A tryptophan, its broad indole ring available for packing, sat toward one end of a helical binding surface on the target, a bacterial S23 ribosomal protein. A 64-residue minibinder was modelled against this surface, and a script made swaps in it, each time starting from the best design so far, the parent sequence. All structures and effects on binding described here came from computer prediction, and none was measured at the bench.

Target sequence: MESYKELMVWQKAIELVVKVYQITKTFPQQERYALTSQIQRAVTSIPANIAEGWGRGSTKEYIHHLKISRGSLMELETHLIVAQRLQYILNLESLKLIQQEIEVIGKMLNKLIISLEKRI

Starting binder: KVTKEELAEIVVEVLGIKADLEEVGVFVDKLQNKFEEDEDFIGFALNLYASGKFSKVVEFLKSQ

In the starting model, binder helix 2 and the following loop lay against target W10, I14, V17 and V18. Helix 3 covered the target from Y21 and K25 across to T44 and A48, and helix 4 reached target E52, W54 and W10.

Trial 1, F35→V/G43→W/F44→Y, sharply reduced predicted binding. Binder F35 had rested on target V17 and V18, the G43 backbone had hydrogen-bonded to target Y21, and F44 had nestled among target I14, V17, T44 and P47. The variant could not be placed reliably, so its contacts were unknown. Crowding by tryptophan or burial of the tyrosine hydroxyl may have contributed.

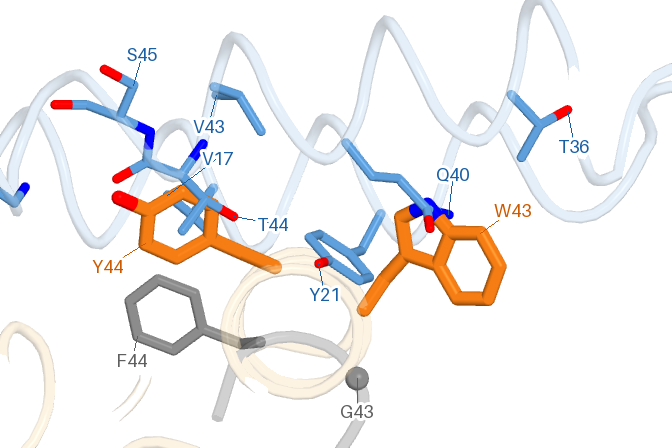
Binder G43→W/F44→Y overlaid on the parent pose near target V17, Y21 and T44, with old side chains gray, new ones orange and target residues blue. The close-ups each come from a single predicted structure, whose polar contacts are dashed; some don't hold up in repeat predictions, and the text doesn't count them.

With F44→I/K53→Y in trial 2, computed binding went down steeply, and no dependable binding arrangement emerged. Isoleucine removed the ring from binder position 44. In helix 4, K53 had lain against target A48 and N49 and formed a salt bridge with target E52, which a neutral tyrosine could not reproduce.

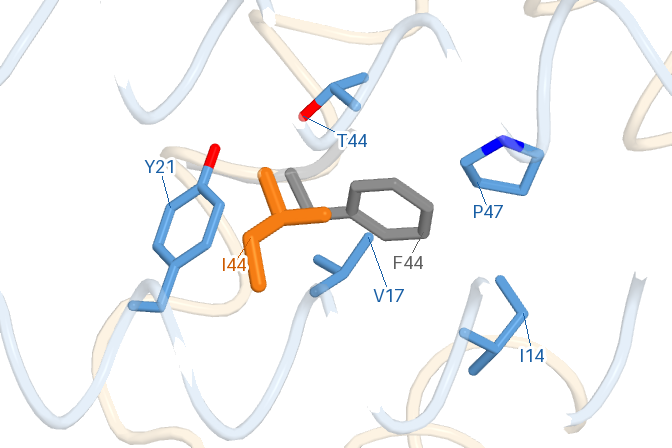
Binder F44→I on the parent pose, among target I14, V17, Y21, T44 and P47.

Trial 3 made L31→I/D40→L/L48→P, and predicted binding was greatly reduced. Binder L31 had touched target W10, D40 had met target Y21 and paired with K25, and L48 had covered target T44 and A48. The new complex was too uncertain to interpret. Proline lacks a backbone NH and may have distorted helix 3, although the lost charge was another candidate.

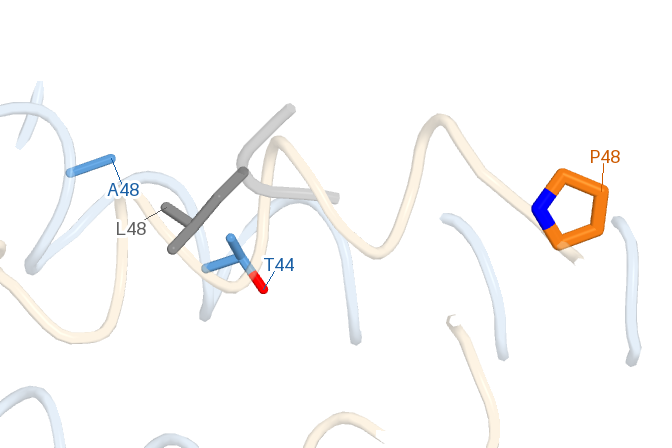
Binder L48→P superimposed on the parent pose beside target T44 and A48.

Computed binding went far down in trial 4, K34→T/F35→T/V57→I. Binder K34 had leaned on target I14 and paired with E15, while V57 had only grazed target W10, A48 and A51. The model found no convincing placement. Short, polar threonines probably covered the target's I14, V17 and V18 less well than the lysine stem and phenyl ring had.

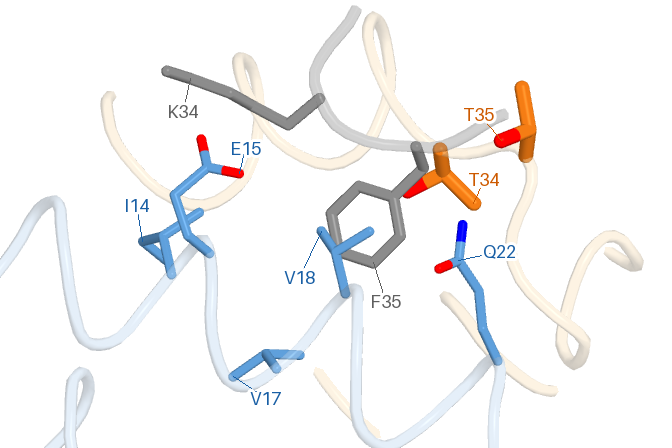
Binder K34→T/F35→T on the parent pose, facing target I14, E15, V17 and V18.

In trial 5, F35→L/K53→R strongly reduced predicted binding. Both swaps were conservative, keeping a hydrophobe for target V17 and V18 and a positive charge for target E52, yet the binder's position became uncertain. Shape may therefore have mattered as well as chemical class at one or both sites.

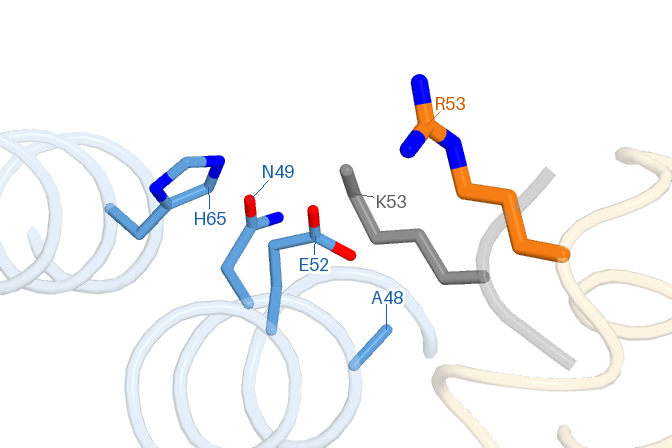
Binder K53→R overlaid on the parent pose near target A48, N49, E52 and H65.

L48→R/Q64→H, in trial 6, sent computed binding down a long way and left no trustworthy pose. The binder's terminal Q64 had touched target L7. At binder position 48, arginine put a long, charged side chain where leucine had fitted against target T44 and A48, possibly too near the like charge of target R41.

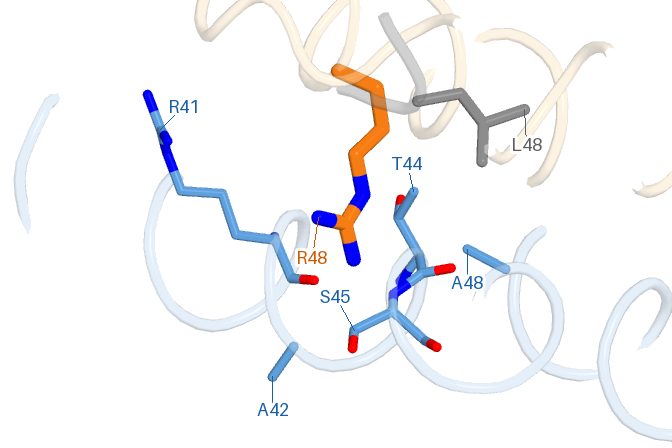
Binder L48→R on the parent pose, with target R41, T44, S45 and A48.

Trial 7 introduced G43→M/F60→V, and predicted binding was much reduced. In helix 4, F60 had spanned target L7, W10, A51 and W54, a reach valine was unlikely to match. Methionine added bulk where the binder backbone had approached target Y21. Without a reliable pose, either explanation remained possible.

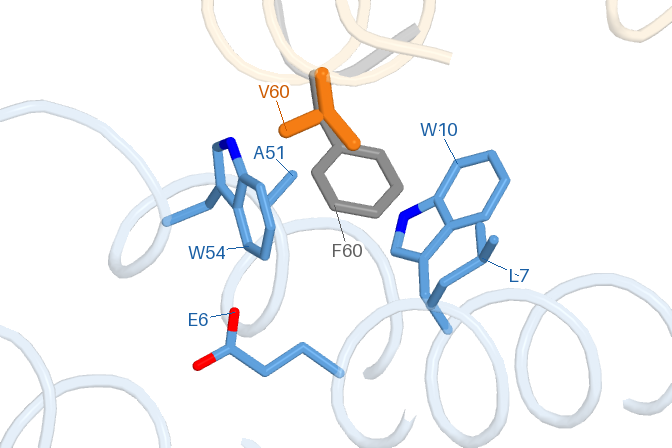
Binder F60→V laid over the parent pose beside target L7, W10, A51 and W54.

After L31→W/F44→S in trial 8, computed binding went down markedly. Tryptophan enlarged a helix 2 residue that had touched target W10, while serine presumably left the hydrophobic patch around target I14 and V17 uncovered. The prediction was too unsettled to show new contacts.

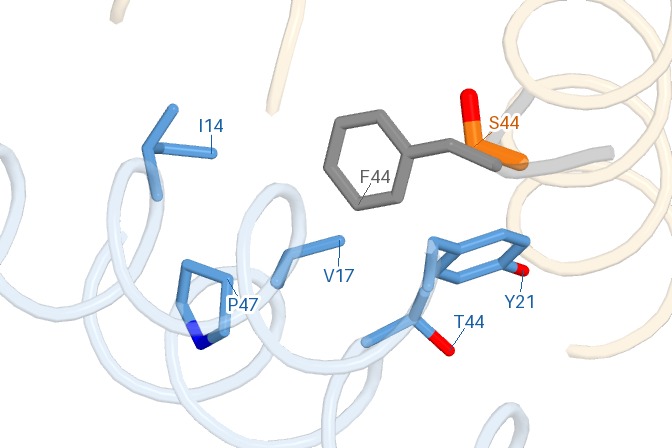
Binder F44→S with target I14, V17, Y21, T44 and P47.

Trial 9, A50→E/V57→F, greatly improved predicted binding. Binder A50 in helix 3 had lacked a steady partner, whereas E50 formed a salt bridge with target R41. In helix 4, the glancing contact of V57 gave way to a ring seated against target W10, I14 and P47. Binder K53 gained a hydrogen bond to target N49, while binder L31, E37 and F60 lost their packing against target W10, K25 and L7, respectively. Charge pairing, fuller packing or both could have explained the gain. Both swaps entered the parent sequence.

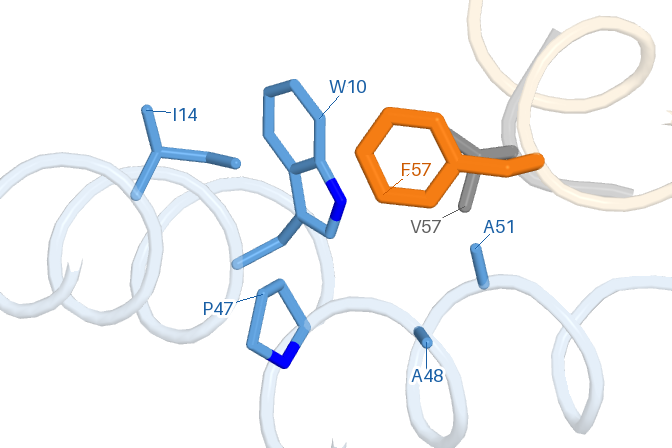
Binder V57→F beside target W10, I14, P47 and A48.

With A19→P/D40→F in trial 10, computed binding went up. Binder loop position 19 made no lasting target contact before or after. At position 40, phenylalanine gave up the salt bridge but lay across target Y21, Q22 and K25, and binder E37 took over the pairing with K25. Broader packing may have helped, as may a loop stiffened by proline. Both swaps were carried forward.

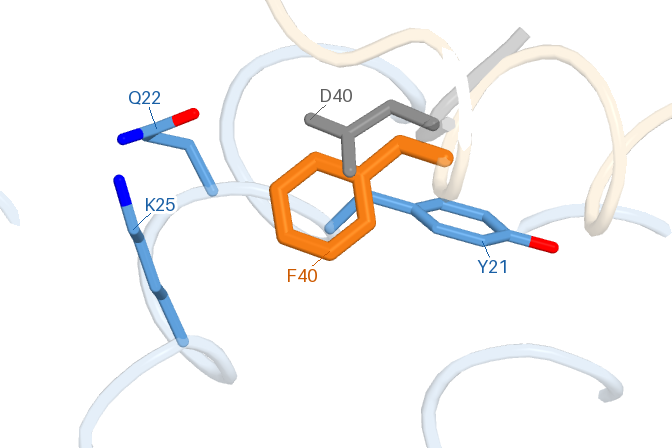
Binder D40→F next to target Y21, Q22 and K25.

In trial 11, F44→L/L48→S/F60→R reduced predicted binding severely, and no credible complex formed. Binder F44 had contacted target I14, V17, Y21 and T44, L48 had met target T44 and A48, and F60 had rested on target W10, A51 and W54. Smaller, polar or charged replacements probably stripped too much from this hydrophobic core.

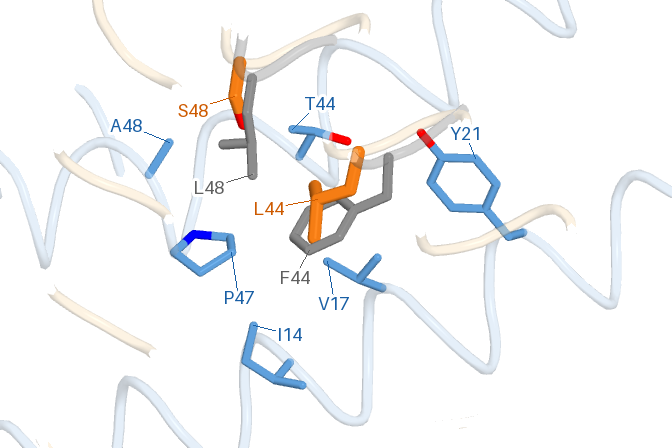
Binder F44→L/L48→S on the parent pose, near target I14, V17, Y21, T44 and A48.

Trial 12 tested L48→W/Q64→V, and computed binding went down sharply, with the binder's placement left in doubt. Tryptophan was hydrophobic but may have been too large for the close approach to target T44 and A48. The swap at binder Q64, previously against target L7, could also have contributed.

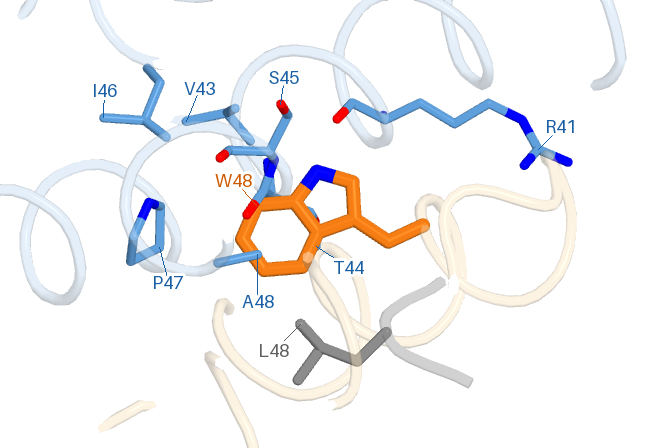
Binder L48→W superimposed on the parent pose by target R41, T44, S45 and A48.

K1→R/N33→D left predicted binding essentially unchanged in trial 13. Neither the binder's first residue nor position 33 in helix 2 held a steady target contact in either form, consistent with the neutral result. The parent sequence was retained.

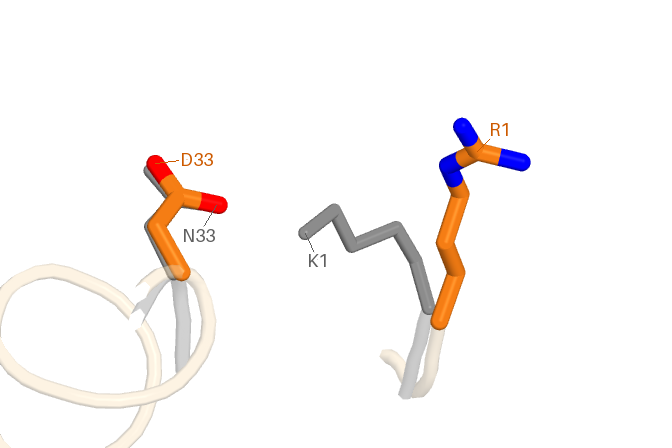
Binder K1→R/N33→D, with no target residue near enough to draw.

Trial 14, F40→D/F57→V, also left predicted binding about unchanged. Restored binder D40 touched target Y21 and paired with K25, while V57 met target A48 in place of W10, I14 and P47. Binder L31 returned to target W10, G43 regained its hydrogen bond to target Y21, and E39 replaced E37 as a partner for target K25. These adjustments may have offset the lost rings. The variant differed from the start only at binder P19 and E50, suggesting that the E50 salt bridge mattered, although no trial isolated it. The parent sequence kept F40 and F57.

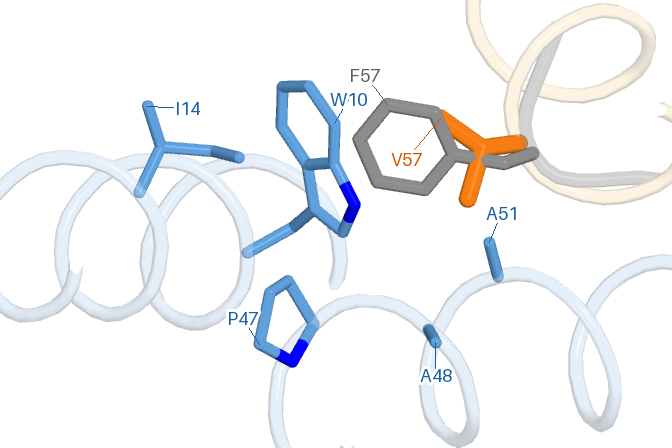
Binder F57→V among target W10, I14, P47, A48 and A51.

For F40→A/N47→V, trial 15, computed binding went far down. Binder A40 still touched target Y21 but no longer reached Q22 or K25. In the same helix, V47 lay against target R41 and T44 but could not make asparagine's hydrogen bond to target Y21. New packing of binder E37 on target K25 and binder F44 on target P47 did not compensate. The missing hydrogen bond was a plausible cause, alongside the smaller side chain at position 40.

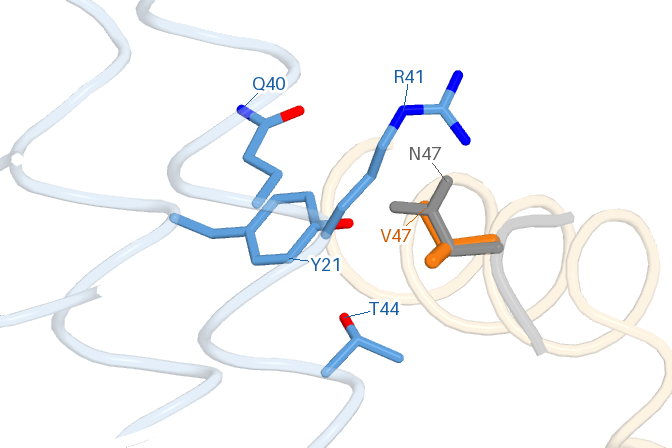
Binder N47→V with target Y21, Q40, R41 and T44.

Trial 16 combined F44→L/E50→Q, and predicted binding was heavily reduced. Leucine removed the ring facing target I14, V17, Y21 and T44, and glutamine removed the charge facing target R41. No reliable pose remained, and the two effects could not be separated.

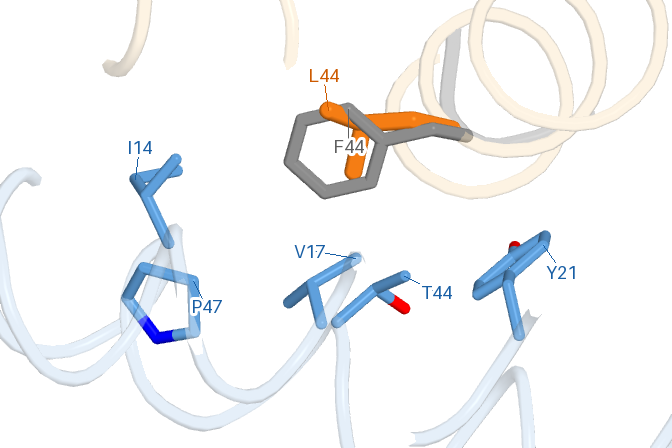
Binder F44→L amid target I14, V17, Y21, T44 and P47.

In trial 17, K1→R/V14→K/E23→Q improved predicted binding. These binder positions, at the N-terminus and in helices 1 and 2, had no persistent target contact before or after, so the contacts did not explain the gain. All three swaps joined the parent sequence.

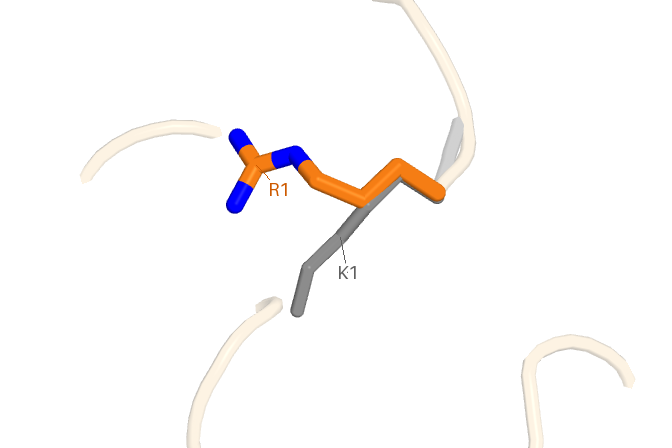
Binder K1→R, too far from the target for any of its residues to appear.

With N47→D/K53→L/E59→F in trial 18, computed binding went down steeply. Binder D47 kept the hydrogen bond to target Y21 and the contact with T44. Binder L53 touched target A48 and E52 where lysine had touched A48 and N49, and F59 lost glutamate's faint contact with target W54. Binder K56 gained a salt bridge to target E52, while binder F44 slipped off target Y21. These modest shifts did not clearly explain the drop, though partly burying the charge of D47 may have been costly. The swaps were discarded.

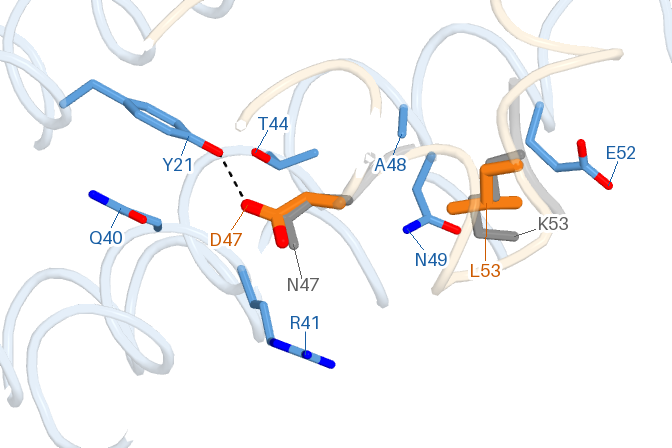
Binder N47→D/K53→L near target Y21, T44, A48, N49 and E52.

The best design came from trial 17. It carried K1→R/V14→K/A19→P/E23→Q/D40→F/A50→E/V57→F, its interface was modelled with confidence, and its predicted binding was greatly improved over the start.

Final binder: RVTKEELAEIVVEKLGIKPDLEQVGVFVDKLQNKFEEDEFFIGFALNLYESGKFSKFVEFLKSQ

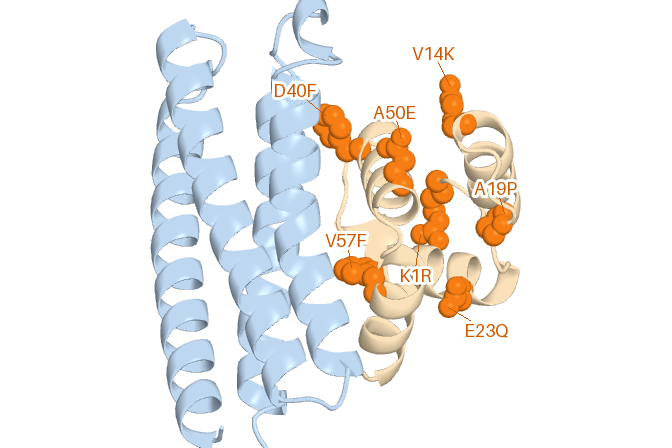
The whole final complex, with the target pale blue, the binder pale orange and side chains that differ from the start as orange spheres.

Overall, the predictions favored a closely fitted hydrophobic core: binder F35 on target V17 and V18, F44 among target I14, V17, Y21 and T44, a medium-sized L48 over target T44 and A48, and F60 against target W10 and W54. Phenylalanines at binder positions 40 and 57 extended this packing, although aspartate and valine together served about as well. Around the core, the favored designs had a neutral hydrogen-bonding N47 for target Y21, an acidic E50 for target R41, and K53 beside target A48 and N49.

The predictions disfavored variants that shrank binder F35, F44 or F60, added a hydroxyl to F44, put bulk at G43, replaced N47 or K53, or gave position 48 a proline or a polar, charged or oversized side chain. Each of those swaps came with others, so these preferences were inferred from patterns across trials. The designs predicted to bind best kept the core intact and added a complementary charge at its edge.